Antibody Fv variants against Apilactobacillus acetyl-CoA carboxylase

Target, acetyl-CoA carboxylase from Apilactobacillus (possibly one domain of it): MTNEQTAQLILERALPLFKRELNVQYRFKVVLDHFDEQFNFYMIRYKPGHITRVTPLHHVRSSWIADLEEILDRINQQLKLTVVFAGFEGIKWNSKNTYIQRPKRDAS

Starting Fv, numbered sequentially along each chain: VH: QVQLVQSGAEVKKPGASVKVSCKAFGYTFTNYYIHWVRQAPGQGLEWVGWIFPGRGITRYAQKFQGRVTMTRDTSISTAYMELSRLRSDDTAVYYCARGLKSGPKVPIAYWGQGTMVTVSS VL: DIQMTQSPSSVSASVGDRVTIACQASQSISDYLNWYQQRPGKAPQLLIYKASTLQSGVPSRFSGSGSGTDFTLTINSLQPEDFATYYCQQFDKSPLTFGGGTKLEIK

Computed backbone of the complex, before any changes:
């Protein structure tokens, strides 16, 4: 699949989950799976006083950071959600010299 | 400039172990995958595995699983490959190599000079 | 595991010739294919990645093409420094695998 097709598939799966409800927040989560060498996309639903709901959207069989950048840009053009990143410790965006995921601070 | 400098040649007897070092220069060591690739004399290239130094995560080719251990010391920017229960067909030049960019599934681009490991009785 | 088959295993050519080297994967690898050049006694050097993208500093006489299972490295107007062994390598799935190599000799 192209990056455009991948973004469209993720949007098609995400949009039915996005419902207008009081005090509900949606975010995307992207996990870098080092072992399977893929990006795993999830929709996260937060509602105060309820269990956080995590819904799998798609496993992207590319681990190129440039592909991730394009997929996210295309998704953001149609659905602007905060994206949470996991598994990207020490990894930077290709388009800029910044970390994808905030470095963990010292946990004593 | 990216540079990988490997330890010197080793001569070993069958049944022994060898540990090859790979010191990284010119980049943030923890951000890039390090691959190990070997080449028997007169033969082609064979992938042994990789380590991601930032998390210490490894993956080995199945034929080496159980005999190879890849480690790193982030304080001195050095990766290691240890191969145990050596046999004569482990005689090869062993290369460490870094990916072109940070992150997984990127082309192997920057190679160490190689370490000759000779296994003979 | 993905098997990479290179042909020919060796080729004899003259300076100025055009040389084509083939590489075939046992299953589709999309465009996750690299080409390496290795001179005697030296480490391999990345020549082309993602099937067709030239690595920085590689002369334009080198080109790569293909997708899926069939890939080609072409050297236009062969130069004396091009006499080396060439390897294709897939990086779609672990274990990463290399072709058997093509030795390019002067004649």

Every structure and binding effect described here was predicted by computation, and none was measured.

1. Heavy Y33L with heavy P104G gave a far poorer predicted binder than the starting Fv, which remained the template. Heavy Tyr33 in CDR-H1 had hydrogen-bonded to target His34 and rested against it, while heavy Pro104 in CDR-H3 had lain against target Leu32 and Ser63. A leucine side chain cannot make that hydrogen bond, and glycine gives up proline's contact surface and rigidity. The candidate could not be placed reliably on the target, and either substitution could have been responsible.

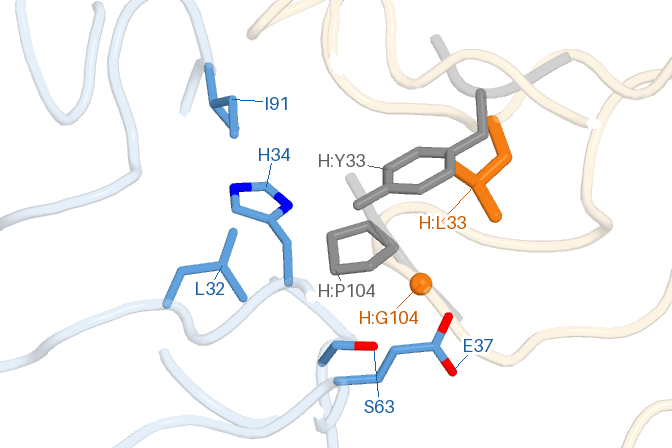
Heavy P104G and Y33L, with old side chains in gray, new ones in orange, and target Leu32, His34, Glu37, Ser63 and Ile91 in blue. The close-ups each come from a single predicted structure, whose polar contacts are dashed; a bond that most other predictions lack is treated as absent in the text.

2. Heavy F52Y with light Y32F made predicted binding much stronger, and this candidate became the template. In CDR-H2, heavy Tyr52 lay against target His34 as phenylalanine had. In CDR-L1, light Phe32 kept the contact with target Trp64 but lost tyrosine's hydrogen bond to target Ser62. Heavy Trp50 exchanged its hydrogen bond to target Glu37 for simple packing, and heavy Val106 and Pro107 left target Trp64. These changes, mostly losses, did not explain the gain.

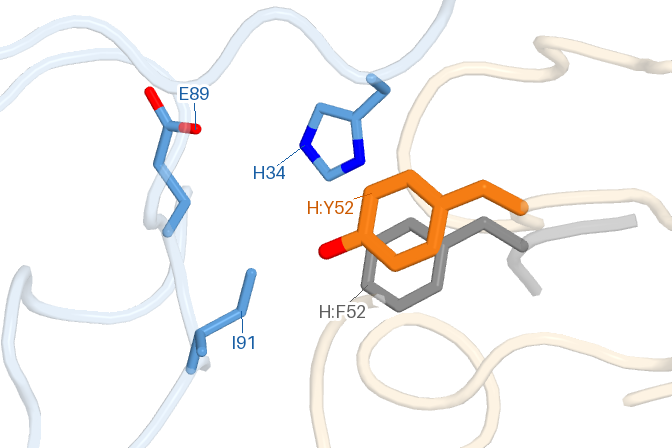
Heavy F52Y with target His34, Glu89 and Ile91.

3. Heavy N31Y left predicted binding about the same, and the template was kept. Heavy Asn31 in CDR-H1 had touched target Gly90 and hydrogen-bonded to its backbone. Tyrosine lost that bond but spread across target Glu89 and Gly90. Elsewhere, heavy Trp50 parted from target Glu37, and heavy Lys105 from target Ser63. The ring's broader contact may have offset these losses.

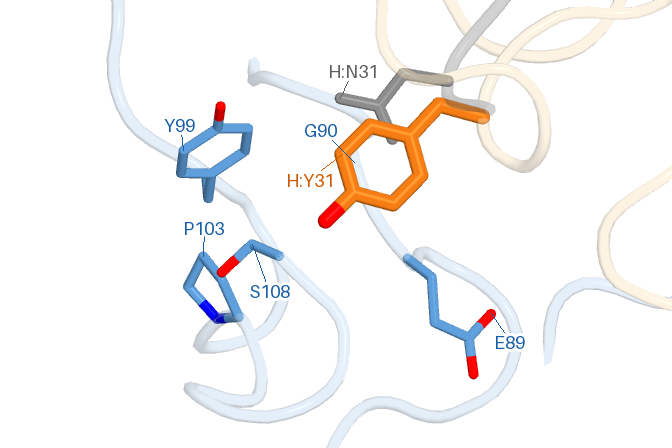
Heavy N31Y with target Glu89, Gly90 and Tyr99.

4. The candidate carrying heavy Y52N and heavy P104W greatly underperformed the template in silico and was set aside. It replaced the ring against target His34 with a short amide and put a bulky indole where proline had met target Leu32 and Ser63. No dependable model of the complex emerged, so lost packing and crowding both remained possible causes.

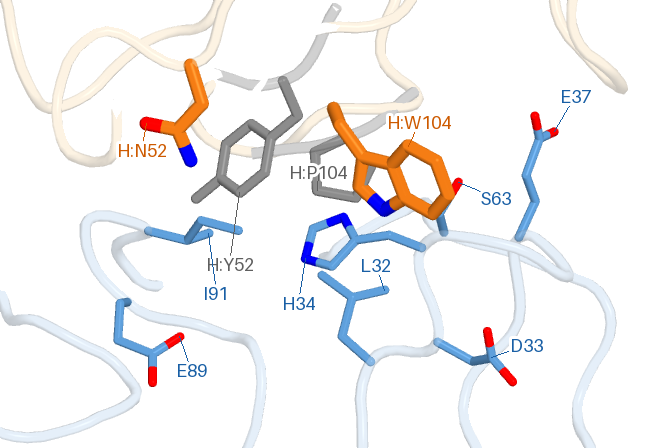
Heavy P104W and Y52N with target Leu32, His34, Ser63 and Ile91.

5. With heavy W50H and light K50Y, predicted binding was much weaker, and neither substitution was kept. Heavy Trp50 in CDR-H2 had rested on target Glu37, and light Lys50 in CDR-L2 on target Trp64. Histidine offers less surface than tryptophan, while tyrosine replaces a flexible, charged chain with a rigid ring. The candidate's placement was uncertain, and the two effects could not be separated.

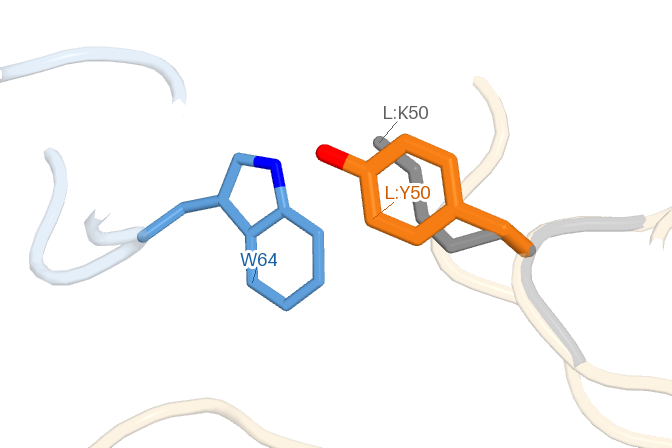
Light K50Y with target Trp64, the variant laid onto the earlier design's pose.

6. Heavy P104L alone produced a far poorer predicted binder, so the template stood. Proline had fitted against target Leu32 and Ser63, whereas the leucine variant found no well-defined position on the target. Hydrophobic character was evidently not enough here. Proline's compact ring, or its restraint on the CDR-H3 backbone, probably mattered more.

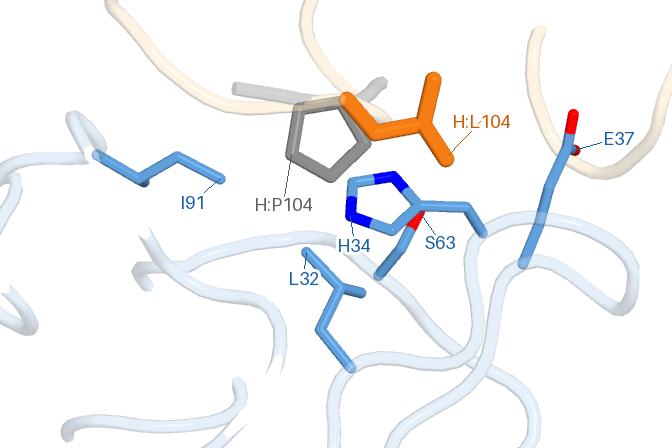
Heavy P104L with target Leu32, His34, Glu37, Ser63 and Ile91.

7. Heavy Y52L underperformed the template by a wide margin in silico and was dropped. Where tyrosine had lain against target His34, leucine only grazed it. Other contacts went too: heavy Tyr33 no longer packed against target His34, heavy Trp50 against target Glu37, or heavy Ile57 against target Phe35. This suggested that a flat aromatic ring at heavy position 52 supported the surrounding patch in a way that a branched side chain could not.

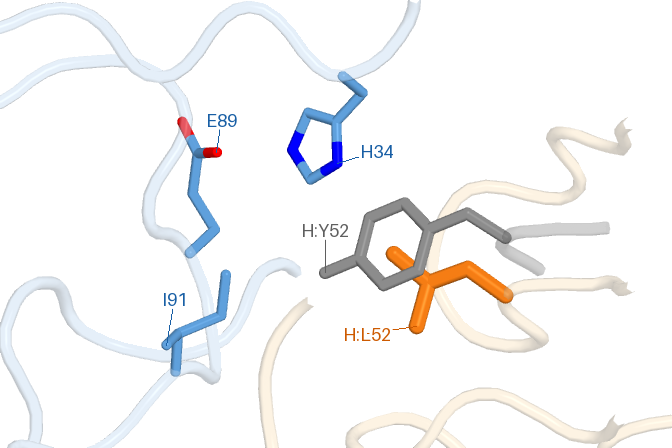
Heavy Y52L with target His34, Glu89 and Ile91.

8. Combining heavy G103D with light K50E made predicted binding far weaker, and the template was unchanged. Heavy Gly103 in CDR-H3 had only brushed target Ile91, and light Lys50 had lain against target Trp64. Each substitution put a carboxylate at a position facing a largely nonpolar side chain, where shedding water could be costly. Without a trustworthy model of the complex, that explanation stayed tentative.

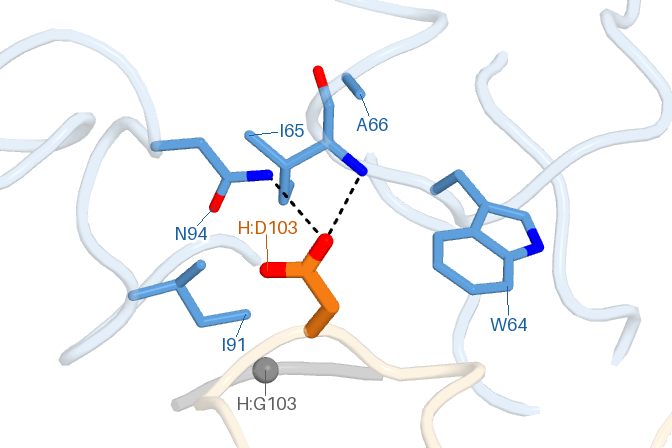
Heavy G103D with target Trp64, Ile65, Ala66, Ile91 and Asn94.

9. Heavy R55S with heavy R59E yielded a much poorer predicted binder, which was not carried forward. In CDR-H2, heavy Arg55 had formed a salt bridge with target Glu89, while heavy Arg59 had paired with target Glu37 and hydrogen-bonded to the backbone of target Phe35. The new serine merely touched target Glu89, and the new glutamate target Phe35. The Fv also shifted, bringing heavy Thr30 against target Gly90 and Pro103. Lost charge complementarity was a likely cause, though neither arginine was tested alone.

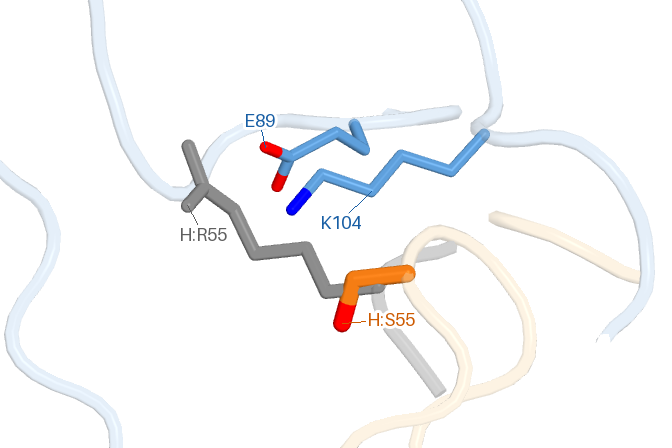
Heavy R55S with target Glu89 and Lys104, the old binder laid onto the new pose.

10. After heavy N31L, predicted binding was much weaker, and the template kept its asparagine. Leucine's side chain could not reproduce the hydrogen bond to the backbone of target Gly90, and no reliable binding arrangement emerged. Loss of that bond was an incomplete explanation, since tyrosine had lost it at no apparent cost in candidate 3. Leucine may have lacked the ring's compensating contact.

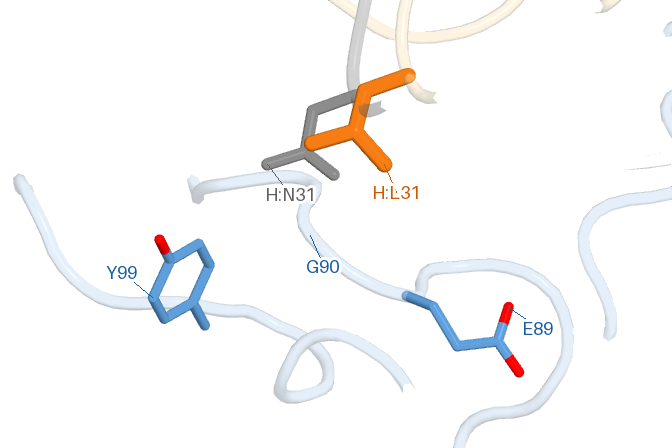
Heavy N31L with target Glu89, Gly90 and Tyr99.

11. Heavy N31D paired with heavy R55Q greatly underperformed in silico, leaving the template in place. Heavy Asp31 still touched target Gly90 but traded the backbone hydrogen bond for packing and hydrogen bonding with target Tyr99. Heavy Gln55 replaced the salt bridge to target Glu89 with hydrogen bonds to that residue, target His34 and the backbone of target Gly87. Both substitutions made the binder more negative near target Glu89, which may have outweighed the new bonds.

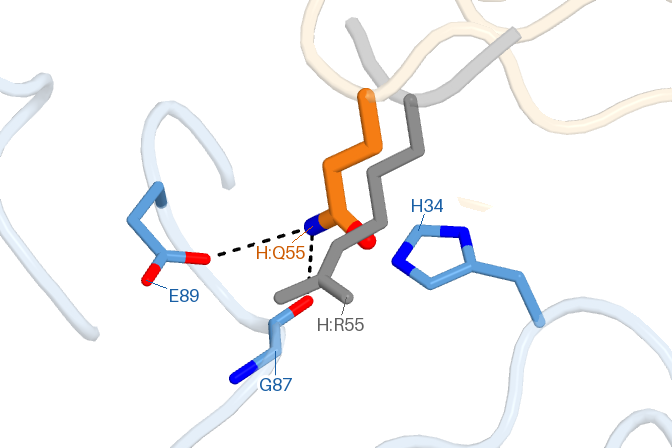
Heavy R55Q with target His34, Gly87 and Glu89.

12. The candidate with heavy K101L and light F32Y was a far poorer predicted binder and was discarded. In CDR-H3, heavy Leu101 made only glancing contact with target Asn94, as lysine had. Light Tyr32 hydrogen-bonded to target Ser62 and Asp67 but lost phenylalanine's contact with target Trp64, although heavy Val106, heavy Pro107 and light Phe91 gained contact with that tryptophan. The hydroxyl may have drawn the ring toward polar partners, but a cost from the leucine could not be excluded.

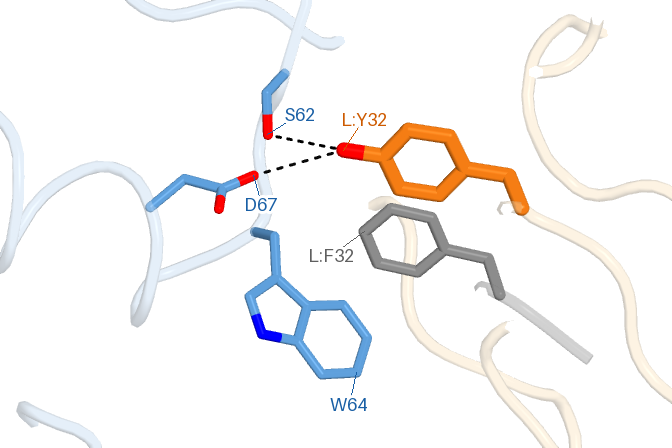
Light F32Y with target Ser62, Trp64 and Asp67.

13. Heavy R55H with heavy P104I led to much weaker predicted binding, and the template was retained. Histidine, shorter than arginine and mostly neutral, was unlikely to preserve the salt bridge to target Glu89. Isoleucine put a branched side chain where proline had met target Leu32 and Ser63. The modelled complex was too uncertain to show what either new residue did.

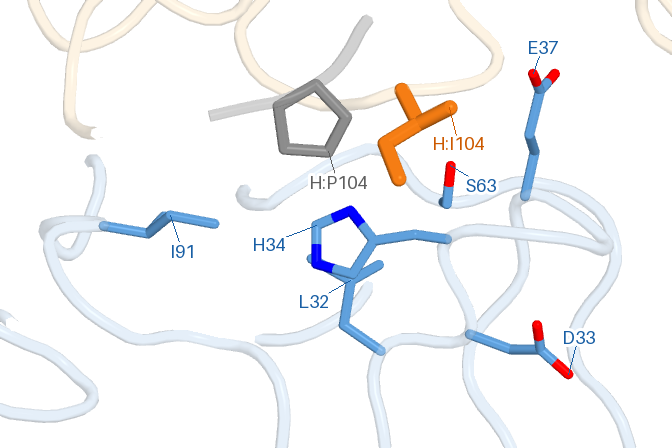
Heavy P104I with target Leu32, His34, Glu37 and Ser63.

14. Heavy Y52F outperformed the template in silico and replaced it. Phenylalanine kept the contact with target His34 and also reached target Ile91, a nonpolar neighbor that may suit a ring without a hydroxyl. This substitution restored the starting residue, leaving light Y32F as the only difference from the starting Fv. The gain in candidate 2 could therefore be traced to the light-chain substitution.

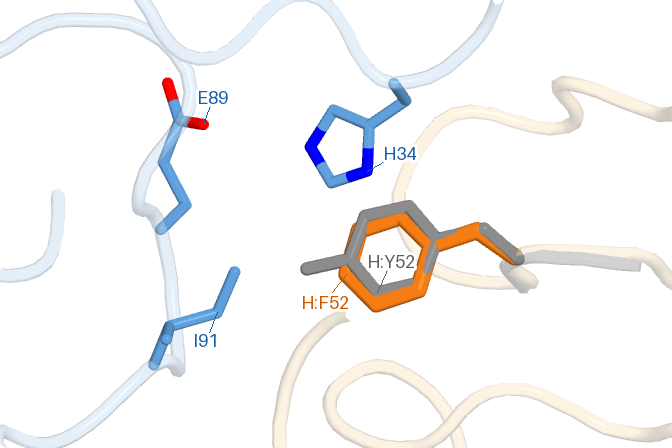
Heavy Y52F with target His34, Glu89 and Ile91.

15. Together, heavy N31D and heavy P104L made a much poorer predicted binder, and neither was adopted. Heavy Asp31 left target Gly90, forming a salt bridge with target Lys92 and a hydrogen bond to target Tyr99. Heavy Leu104 met target His34 and Glu37 in place of Leu32 and Ser63. The Fv shifted, separating heavy Phe52 from target His34 and bringing heavy Arg55 near the like charge of target Lys104. Given candidate 6, the loss of proline could have sufficed to cause the decline.

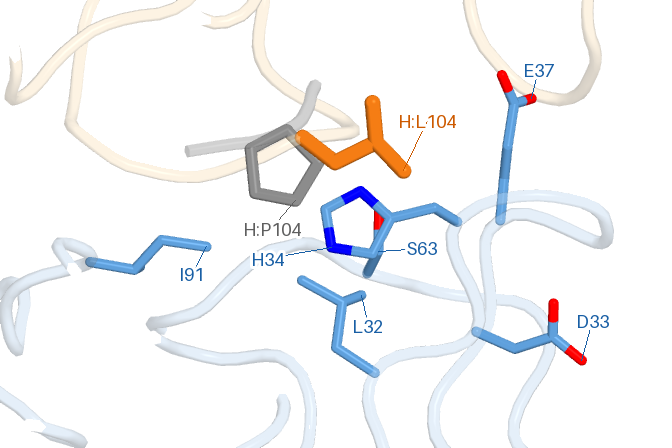
Heavy P104L with target Leu32, Asp33, His34, Glu37 and Ser63.

16. Light K93R performed about level with the template in silico and was not taken up. Neither lysine nor arginine at this CDR-L3 position made a persistent contact with the target. The result was consistent with a charge-preserving exchange at a position that contributed little directly to the interface.

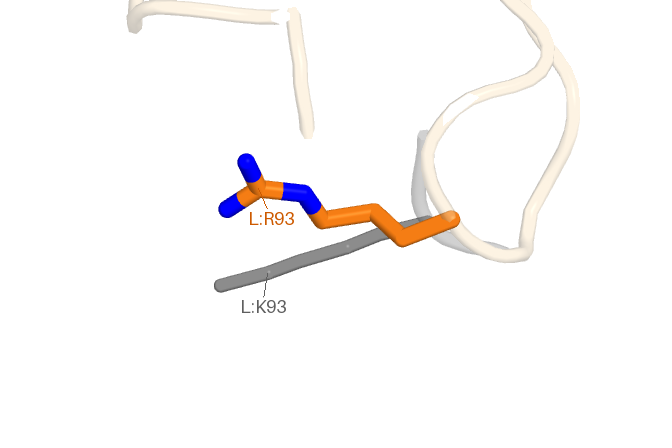
Light K93R, with no target residue close enough to be drawn.

17. Heavy K101F with heavy V106T gave stronger predicted binding, and both entered the template. Heavy Lys101 had only skimmed target Asn94, whereas phenylalanine settled against both Asn94 and Trp64 of the target. Heavy Thr106 lightly touched target Trp64, where valine had made no lasting contact. Elsewhere, heavy Asn31 gained a hydrogen bond to target Tyr99, heavy Arg55 bonded to target His34, and heavy Ser102 met target Ile91, while some packing against target His34, Phe35 and Ser63 was lost. The added ring was a plausible contributor, but neither substitution was tested alone.

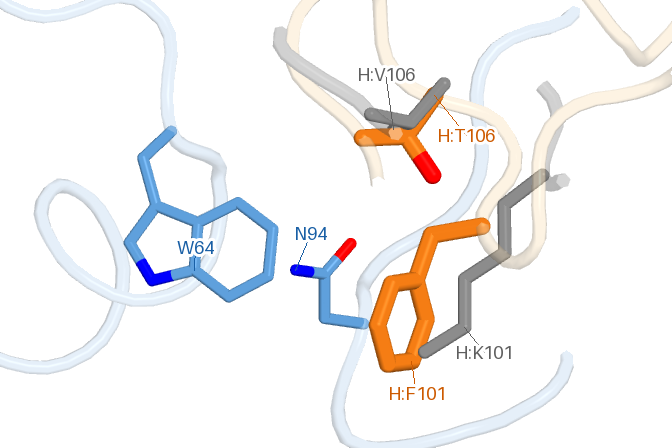
Heavy K101F and V106T with target Trp64 and Asn94.

Candidate 17 was the best of the series and a far better predicted binder than the starting Fv. It differed from that Fv by light Y32F, heavy K101F and heavy V106T.

Final Fv: VH: QVQLVQSGAEVKKPGASVKVSCKAFGYTFTNYYIHWVRQAPGQGLEWVGWIFPGRGITRYAQKFQGRVTMTRDTSISTAYMELSRLRSDDTAVYYCARGLFSGPKTPIAYWGQGTMVTVSS VL: DIQMTQSPSSVSASVGDRVTIACQASQSISDFLNWYQQRPGKAPQLLIYKASTLQSGVPSRFSGSGSGTDFTLTINSLQPEDFATYYCQQFDKSPLTFGGGTKLEIK

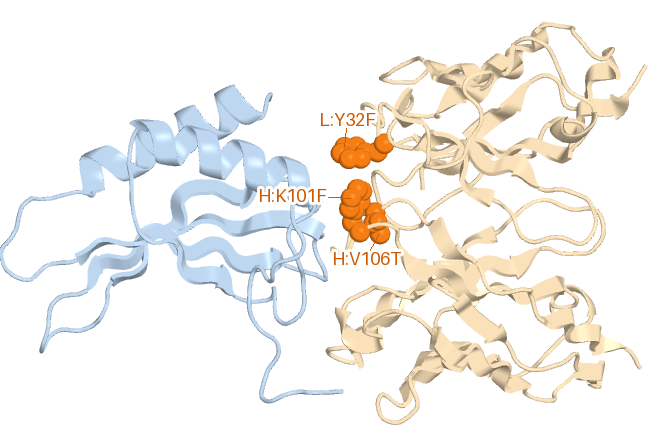
The whole final complex, with the target in pale blue, the binder in pale orange and the side chains that differ from the start as orange spheres.

The predictions favored largely nonpolar packing around target Trp64. In the final model this came from light Phe32, Lys50 and Phe91 and from heavy Phe101, Lys105 and Pro107. Light position 32 did better with phenylalanine than tyrosine, despite tyrosine's hydrogen bonding. Phenylalanine at heavy position 101 was favored in combination with threonine at heavy position 106.

Around target His34 and Ile91, the predictions favored an aromatic ring at heavy position 52, with phenylalanine ahead of tyrosine and leucine far behind. They also favored proline at heavy position 104, against target Leu32. The polar contacts included heavy Tyr33 with target His34, light Ser94 with target Glu37, and the salt bridges from heavy Arg55 and Arg59 to target Glu89 and Glu37, respectively. The case for keeping that tyrosine and those arginines rested on their contacts and on paired substitutions. Heavy position 31 accepted asparagine or tyrosine.

The clearest substitutions to avoid, each tested alone, were leucine at heavy positions 31, 52 and 104. Less directly, the predictions argued against removing the CDR-H2 arginines or adding acidic residues at heavy positions 31, 59 and 103 or light position 50. New hydrogen bonds were by themselves a poor guide, as they appeared in several candidates whose predicted binding was much weaker.